Researcher: The target is the immunity repressor protein from Anaeromyxobacter.

Target sequence: MATKTKTQRDPRREELRRLGERVREHRRGRGMTQEALAEALDLSVAYVSLIERGGRNPPYTTVVAIARALGIPATRIVAED

Starting nanobody, numbered sequentially along the chain: QVQLVETGGGLVQAGGSLRLSCVASGGTLSPILMGWFRQAPGKERDFVAGIIIRNGSTYYQDSVKGRFTISRDNAKNTVYLQMNSLKPEDTAVYYCKANLRVSSYGVDVEDVWGRGTLVTVSS

Predicted complex (target, then binder):
Amino acid sequence: MATKTKTQRDPRREELRRLGERVREHRRGRGMTQEALAEALDLSVAYVSLIERGGRNPPYTTVVAIARALGIPATRIVAED
Amino acid sequence: QVQLVETGGGLVQAGGSLRLSCVASGGTLSPILMGWFRQAPGKERDFVAGIIIRNGSTYYQDSVKGRFTISRDNAKNTVYLQMNSLKPEDTAVYYCKANLRVSSYGVDVEDVWGRGTLVTVSS
């Protein structure tokens, strides 16, 4: 192989983007602002924004806390379906 | 240990109104979020309305906007849900929820749920 395949170098960006999209969709479905979610989690608004855009890899405990603040099972955030 | 008690449920005709109350008592932790969820027969528990305690900002499920109003009395650790223009599809057990910050750890929040109050809206 002349190089490693590009797919081996790219997988985390797509996963983080999809996770962020699901967070945003559930937050928006409740009419909740990023500021409200950040306040509930004691996070900065900037960090919430980065998560939603796929710009951060949040730890599992942060994902669970997001789900709790939104009042949904964590599987609604982490699962593709 | 914080406990939540809902009151105000009952039977009401379509088009009518009810006001639910949720009183938080016990413990020393103050909630950062409070809100209402509901569970209709055979369905999952679903979000209705929420309020951020520090600044009073409110947010609602789309199906209740303009009909339901969440409000608070911080002096009594009480939130209210004023439900107007009730429809049969609003029939559910309504649950109060509070998110309490564990003071030392930021992202560590505790969820507390009430036992629920039944709202039945007849045609």

Modeller: All structures and outcomes here are computed predictions, with no experimental check.

Researcher: What does I32→W in the binder's CDR1 do?

Modeller: It is expected to hurt. I32 rests against target A40, and with tryptophan the binder has no reliable placement. The large ring may not fit there.

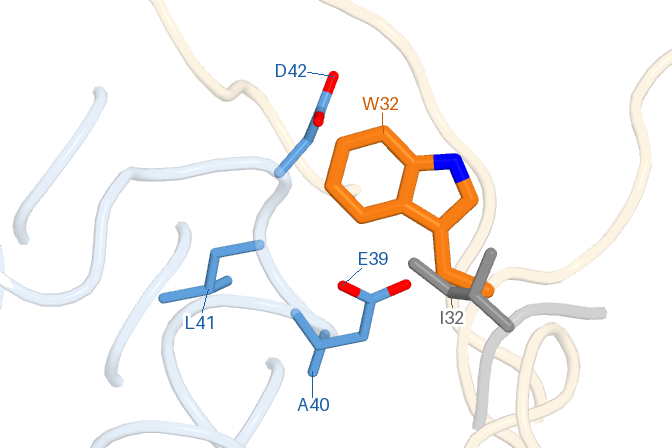
I32→W near target E39, A40, L41 and D42, with the old side chain gray, the new one orange and target residues blue. In every panel, a dashed line is a polar contact in that particular model; the discussion ignores those that don't recur across predictions.

Researcher: And R54→S in CDR2 with R101→W in CDR3?

Modeller: Predicted affinity falls sharply. In the starting design, R54 forms a salt bridge with target E39 and R101 grazes target D42. The variant cannot be placed confidently, perhaps because it removes two positive charges beside acidic residues.

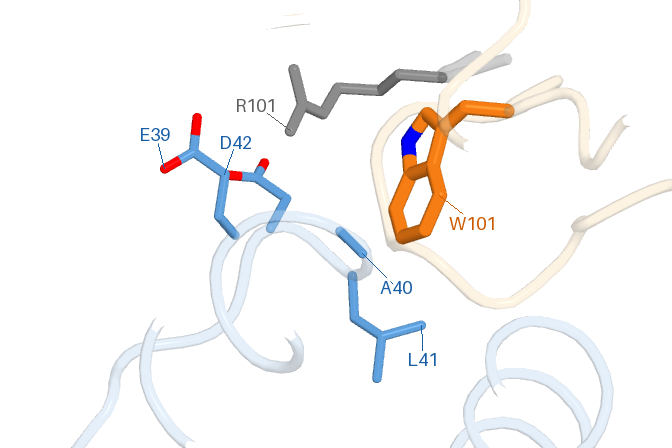
R101→W beside target E39, A40, L41 and D42.

Researcher: What about I32→V?

Modeller: It scores above the start and becomes the running best. Valine, one carbon smaller, only brushes target A40. A compact side chain may suit this spot, though lighter contact alone doesn't explain the gain.

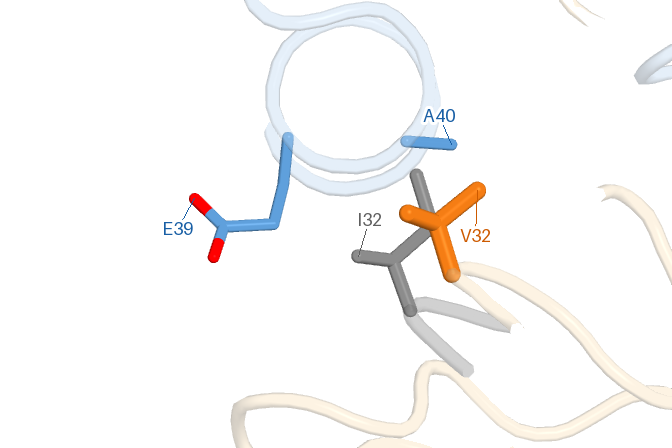
I32→V beside target E39 and A40.

Researcher: How do Y59→D in CDR2 and V107→E in CDR3 fare together?

Modeller: Predicted binding is much weaker, with no dependable pose. Y59 lies against target R30 and M32, and V107 against target L43 and A65. Burying negative charges at these largely nonpolar contacts is probably costly.

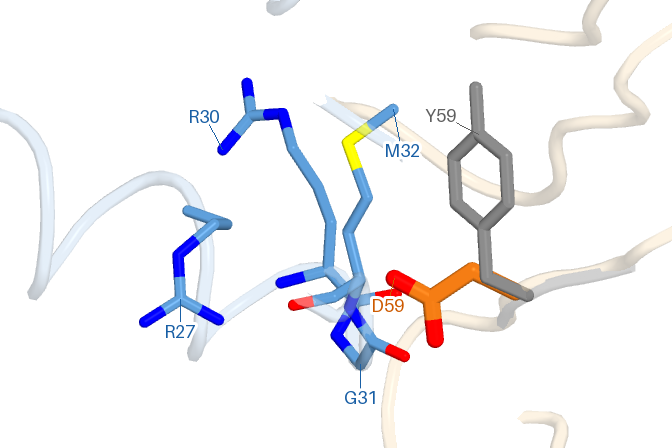
Y59→D, laid onto the running best's pose, near target R27, R30, G31 and M32.

Researcher: Take N55→S in CDR2 with D111→S in CDR3.

Modeller: Predicted affinity rises, and both edits join the running best. Where N55 hardly reaches target E39, S55 hydrogen-bonds to it, including through backbone. Position 111 eases away from target R68, binder V109 gains target L41, and binder L33 loses target A40. The new bonds may explain the gain, but neither edit is isolated.

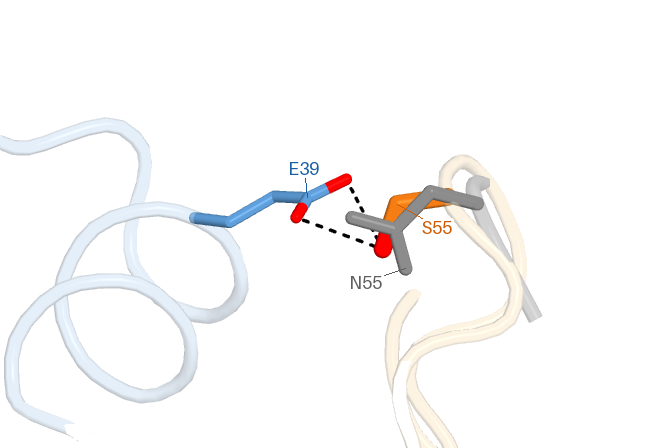
N55→S beside target E39.

Researcher: What happens with I52→L in CDR2?

Modeller: It is expected to enhance affinity and is carried forward. Leucine keeps isoleucine's contacts with target A36 and E39 and adds A40, while binder R54 gains a backbone hydrogen bond to target E39. Branching farther from the backbone may fit this helix better.

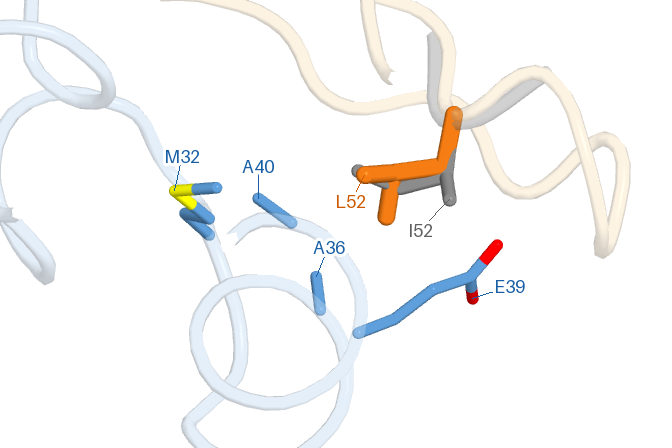
I52→L among target M32, A36, E39 and A40.

Researcher: And L52→I together with N99→A in CDR3?

Modeller: That variant scores below the running best. Position 52 loses target A40, and alanine cannot replace N99's hydrogen bond to the backbone of target R68. Binder R54's bond to target E39 also goes. Added packing by binder V32 and V109 apparently doesn't compensate.

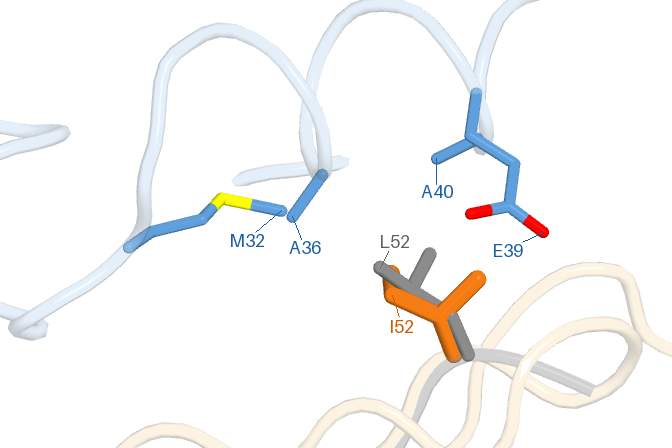
L52→I among target M32, A36, E39 and A40.

Researcher: What does Y105→S in CDR3 do?

Modeller: Predicted affinity is essentially unchanged, so Y105 stays. Neither residue makes lasting contact with the target, which probably explains the indifference.

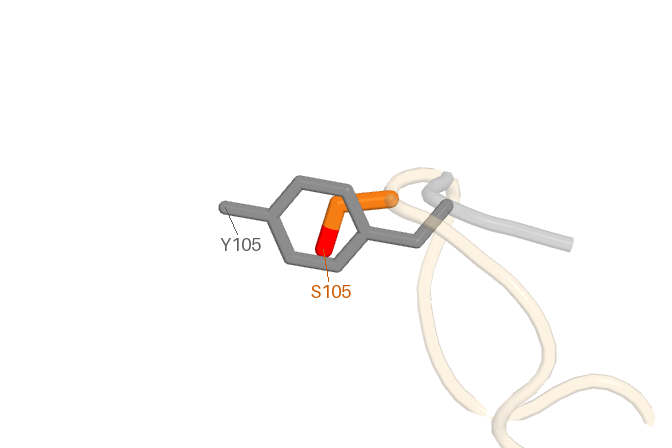
Y105→S, with no target residue close enough to draw.

Researcher: Suppose L52→I is paired with R101→W.

Modeller: The pair is expected to hurt badly. Isoleucine keeps leucine's partners this time, but binder R54 and S55 lose their backbone hydrogen bonds to target E39. R101 skims target E39 through D42, whereas tryptophan settles against D42 alone. That acidic stretch may prefer a flexible, positive side chain, though both edits could contribute.

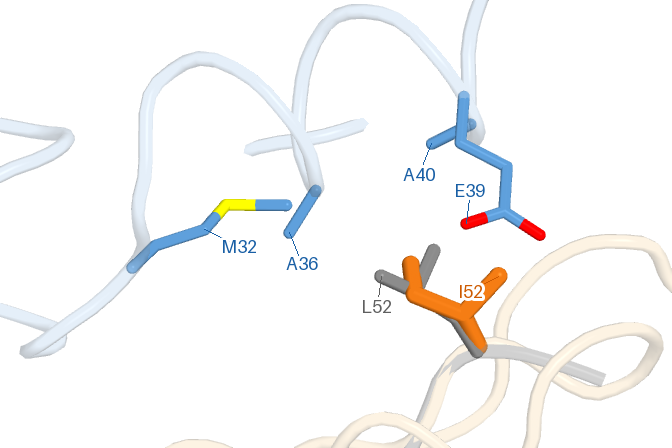
L52→I with target M32, A36, E39 and A40.

Researcher: What about L33→P in CDR1 with V109→T in CDR3?

Modeller: Predicted affinity falls steeply, and the pose becomes uncertain. L33 contacts target A40 and A69, while V109 sits against target A65 and R68, with a backbone hydrogen bond to the latter. Proline may distort the loop, and threonine puts a hydroxyl into nonpolar packing. Either could be responsible.

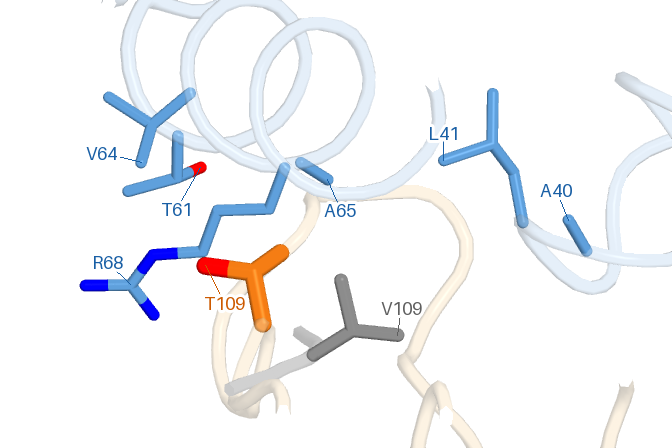
V109→T near target L41, T61, A65 and R68.

Researcher: How does V32→L with R101→H compare?

Modeller: Predicted binding is weaker. Leucine presses more fully on target A40, and binder R54 gains a salt bridge to target D42, but histidine retains only a glancing contact with that aspartate. Extra bulk at 32, or lost reach and charge at 101, may outweigh the additions.

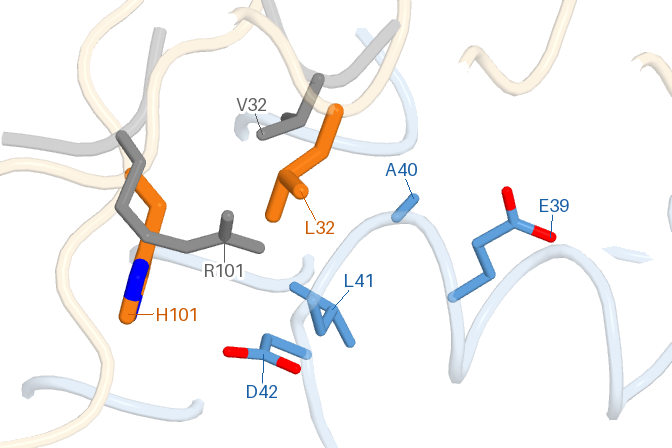
R101→H and V32→L near target E39, A40, L41 and D42.

Researcher: And S55→P with S111→V?

Modeller: This scores far below the running best. Proline, lacking a hydroxyl and a backbone NH, loses S55's bonds to target E39, and binder R54's bond goes too. Valine leans on target R68, yet binder N99 loses its bond there and binder V109 leaves target A65. Both loops seem disturbed.

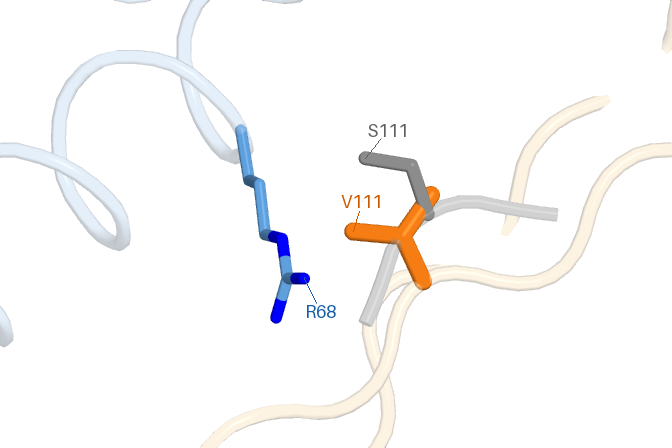
S111→V beside target R68.

Researcher: What does R54→Y do alone?

Modeller: It is expected to reduce affinity greatly. R54 has a backbone hydrogen bond to target E39, and with tyrosine no convincing complex emerges. A backbone bond doesn't itself require arginine, so charge or flexibility may be what matters.

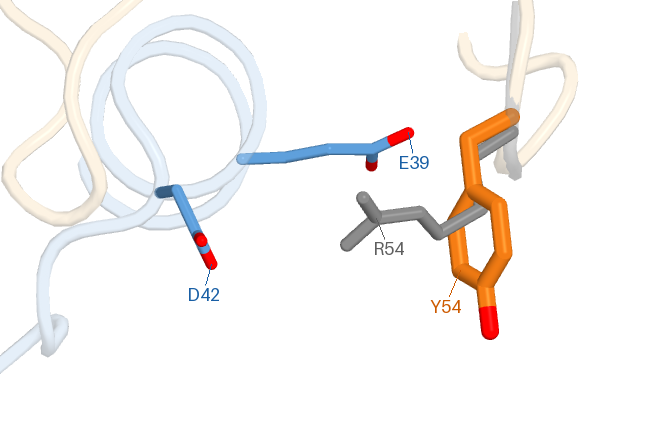
R54→Y, laid onto the running best's pose, near target E39 and D42.

Researcher: How about S30→R in the binder's CDR1?

Modeller: It scores about level with the running best and isn't kept. Neither side chain steadily engages the target. Binder R54's backbone bond to target E39 disappears, suggesting that this bond is dispensable.

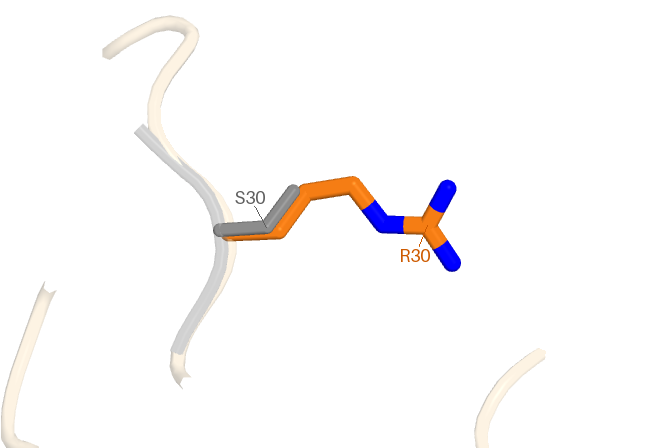
S30→R, with no target residue close enough to draw.

Researcher: And S111→R?

Modeller: Predicted binding is far weaker. Serine only grazes target R68, and arginine leaves the binder without a trustworthy placement. Crowding and repulsion between the two arginines are plausible causes.

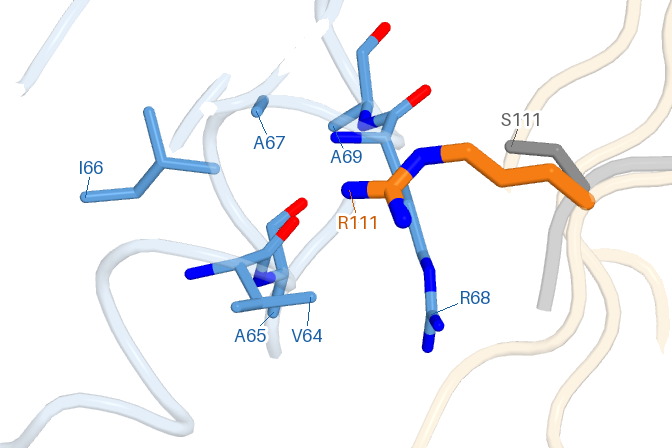
S111→R, laid onto the running best's pose, beside target V64 through A69.

Researcher: What comes of L52→E?

Modeller: Predicted affinity drops a long way, with no reliable pose. Leucine covers target A36, E39 and A40, so glutamate would probably bury a charge against two alanines and next to another acid.

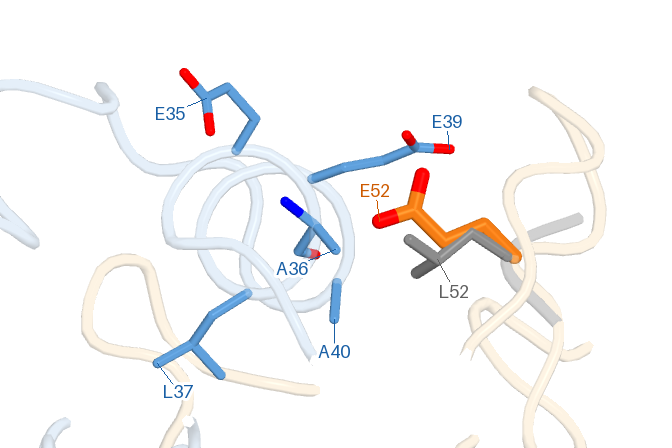
L52→E, laid onto the running best's pose, near target E35, A36, E39 and A40.

Researcher: What about binder S30→R combined with N99→L?

Modeller: This is expected to help, and it becomes the running best. Leucine trades N99's hydrogen bond to the backbone of target R68 for packing against R68 and A69. Binder V32 and V109 also settle onto target A40 and L41, respectively. Binder R30 still has no steady contact and is neutral alone, so N99→L probably supplies the gain.

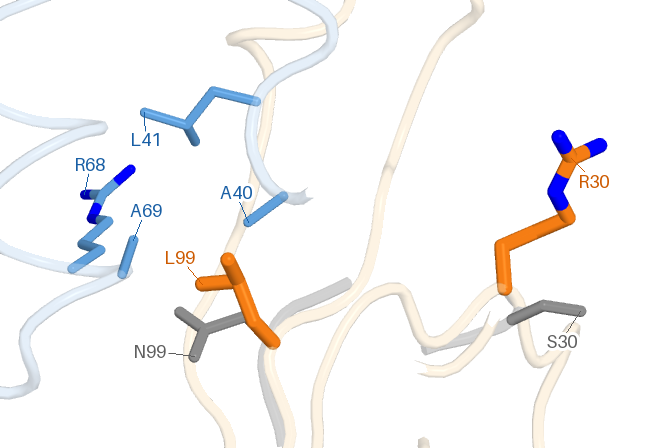
N99→L and S30→R, with target A40, L41, R68 and A69.

Researcher: Which design is best overall?

Modeller: The one carrying S30→R, I32→V, I52→L, N55→S, N99→L and D111→S. It scores far above the start, and its interface is predicted with confidence.

Final sequence: QVQLVETGGGLVQAGGSLRLSCVASGGTLRPVLMGWFRQAPGKERDFVAGILIRSGSTYYQDSVKGRFTISRDNAKNTVYLQMNSLKPEDTAVYYCKALLRVSSYGVDVESVWGRGTLVTVSS

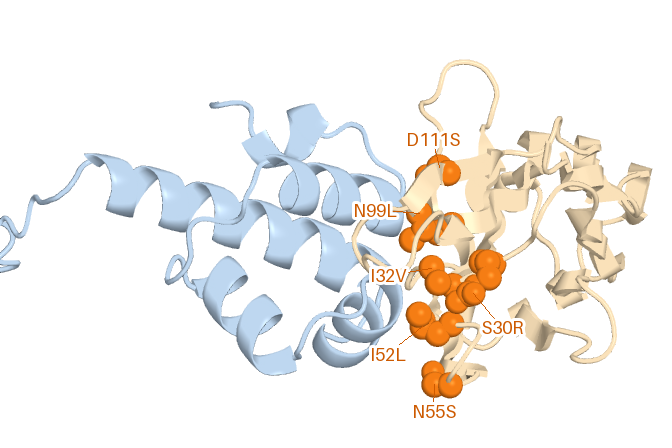
The final complex, with the target pale blue, the binder pale orange and side chains that differ from the start as orange spheres.

Researcher: What does this target want from a binder?

Modeller: The predictions favor aliphatic side chains against the target's alanine-rich helical surfaces: leucine at 52 on A36 and A40, compact valine at 32 on A40, and leucine at 99 on R68 and A69. Binder L33, V107 and V109 extend that packing, and Y59 covers target R30 and M32, although those four are only edited in pairs.

Near target E39 and D42, they favor arginine at binder 54 and probably 101, with a hydrogen-bonding serine at 55. A small, neutral residue seems to suit binder 111, beside target R68.

Unedited binder residues complete the modelled interface. F37 and F47 rest on target G71 and R30, E44 forms a salt bridge with target R76, and Y60 and K97 bond to the backbone of target R30 and R68, respectively.

The predictions argue against tryptophan at 32, glutamate at 52, tyrosine at 54 and arginine at 111. Less certainly, since the evidence comes from paired edits, they also disfavor acids at 59 or 107, proline at 33 or 55, threonine at 109 and aromatic rings at 101.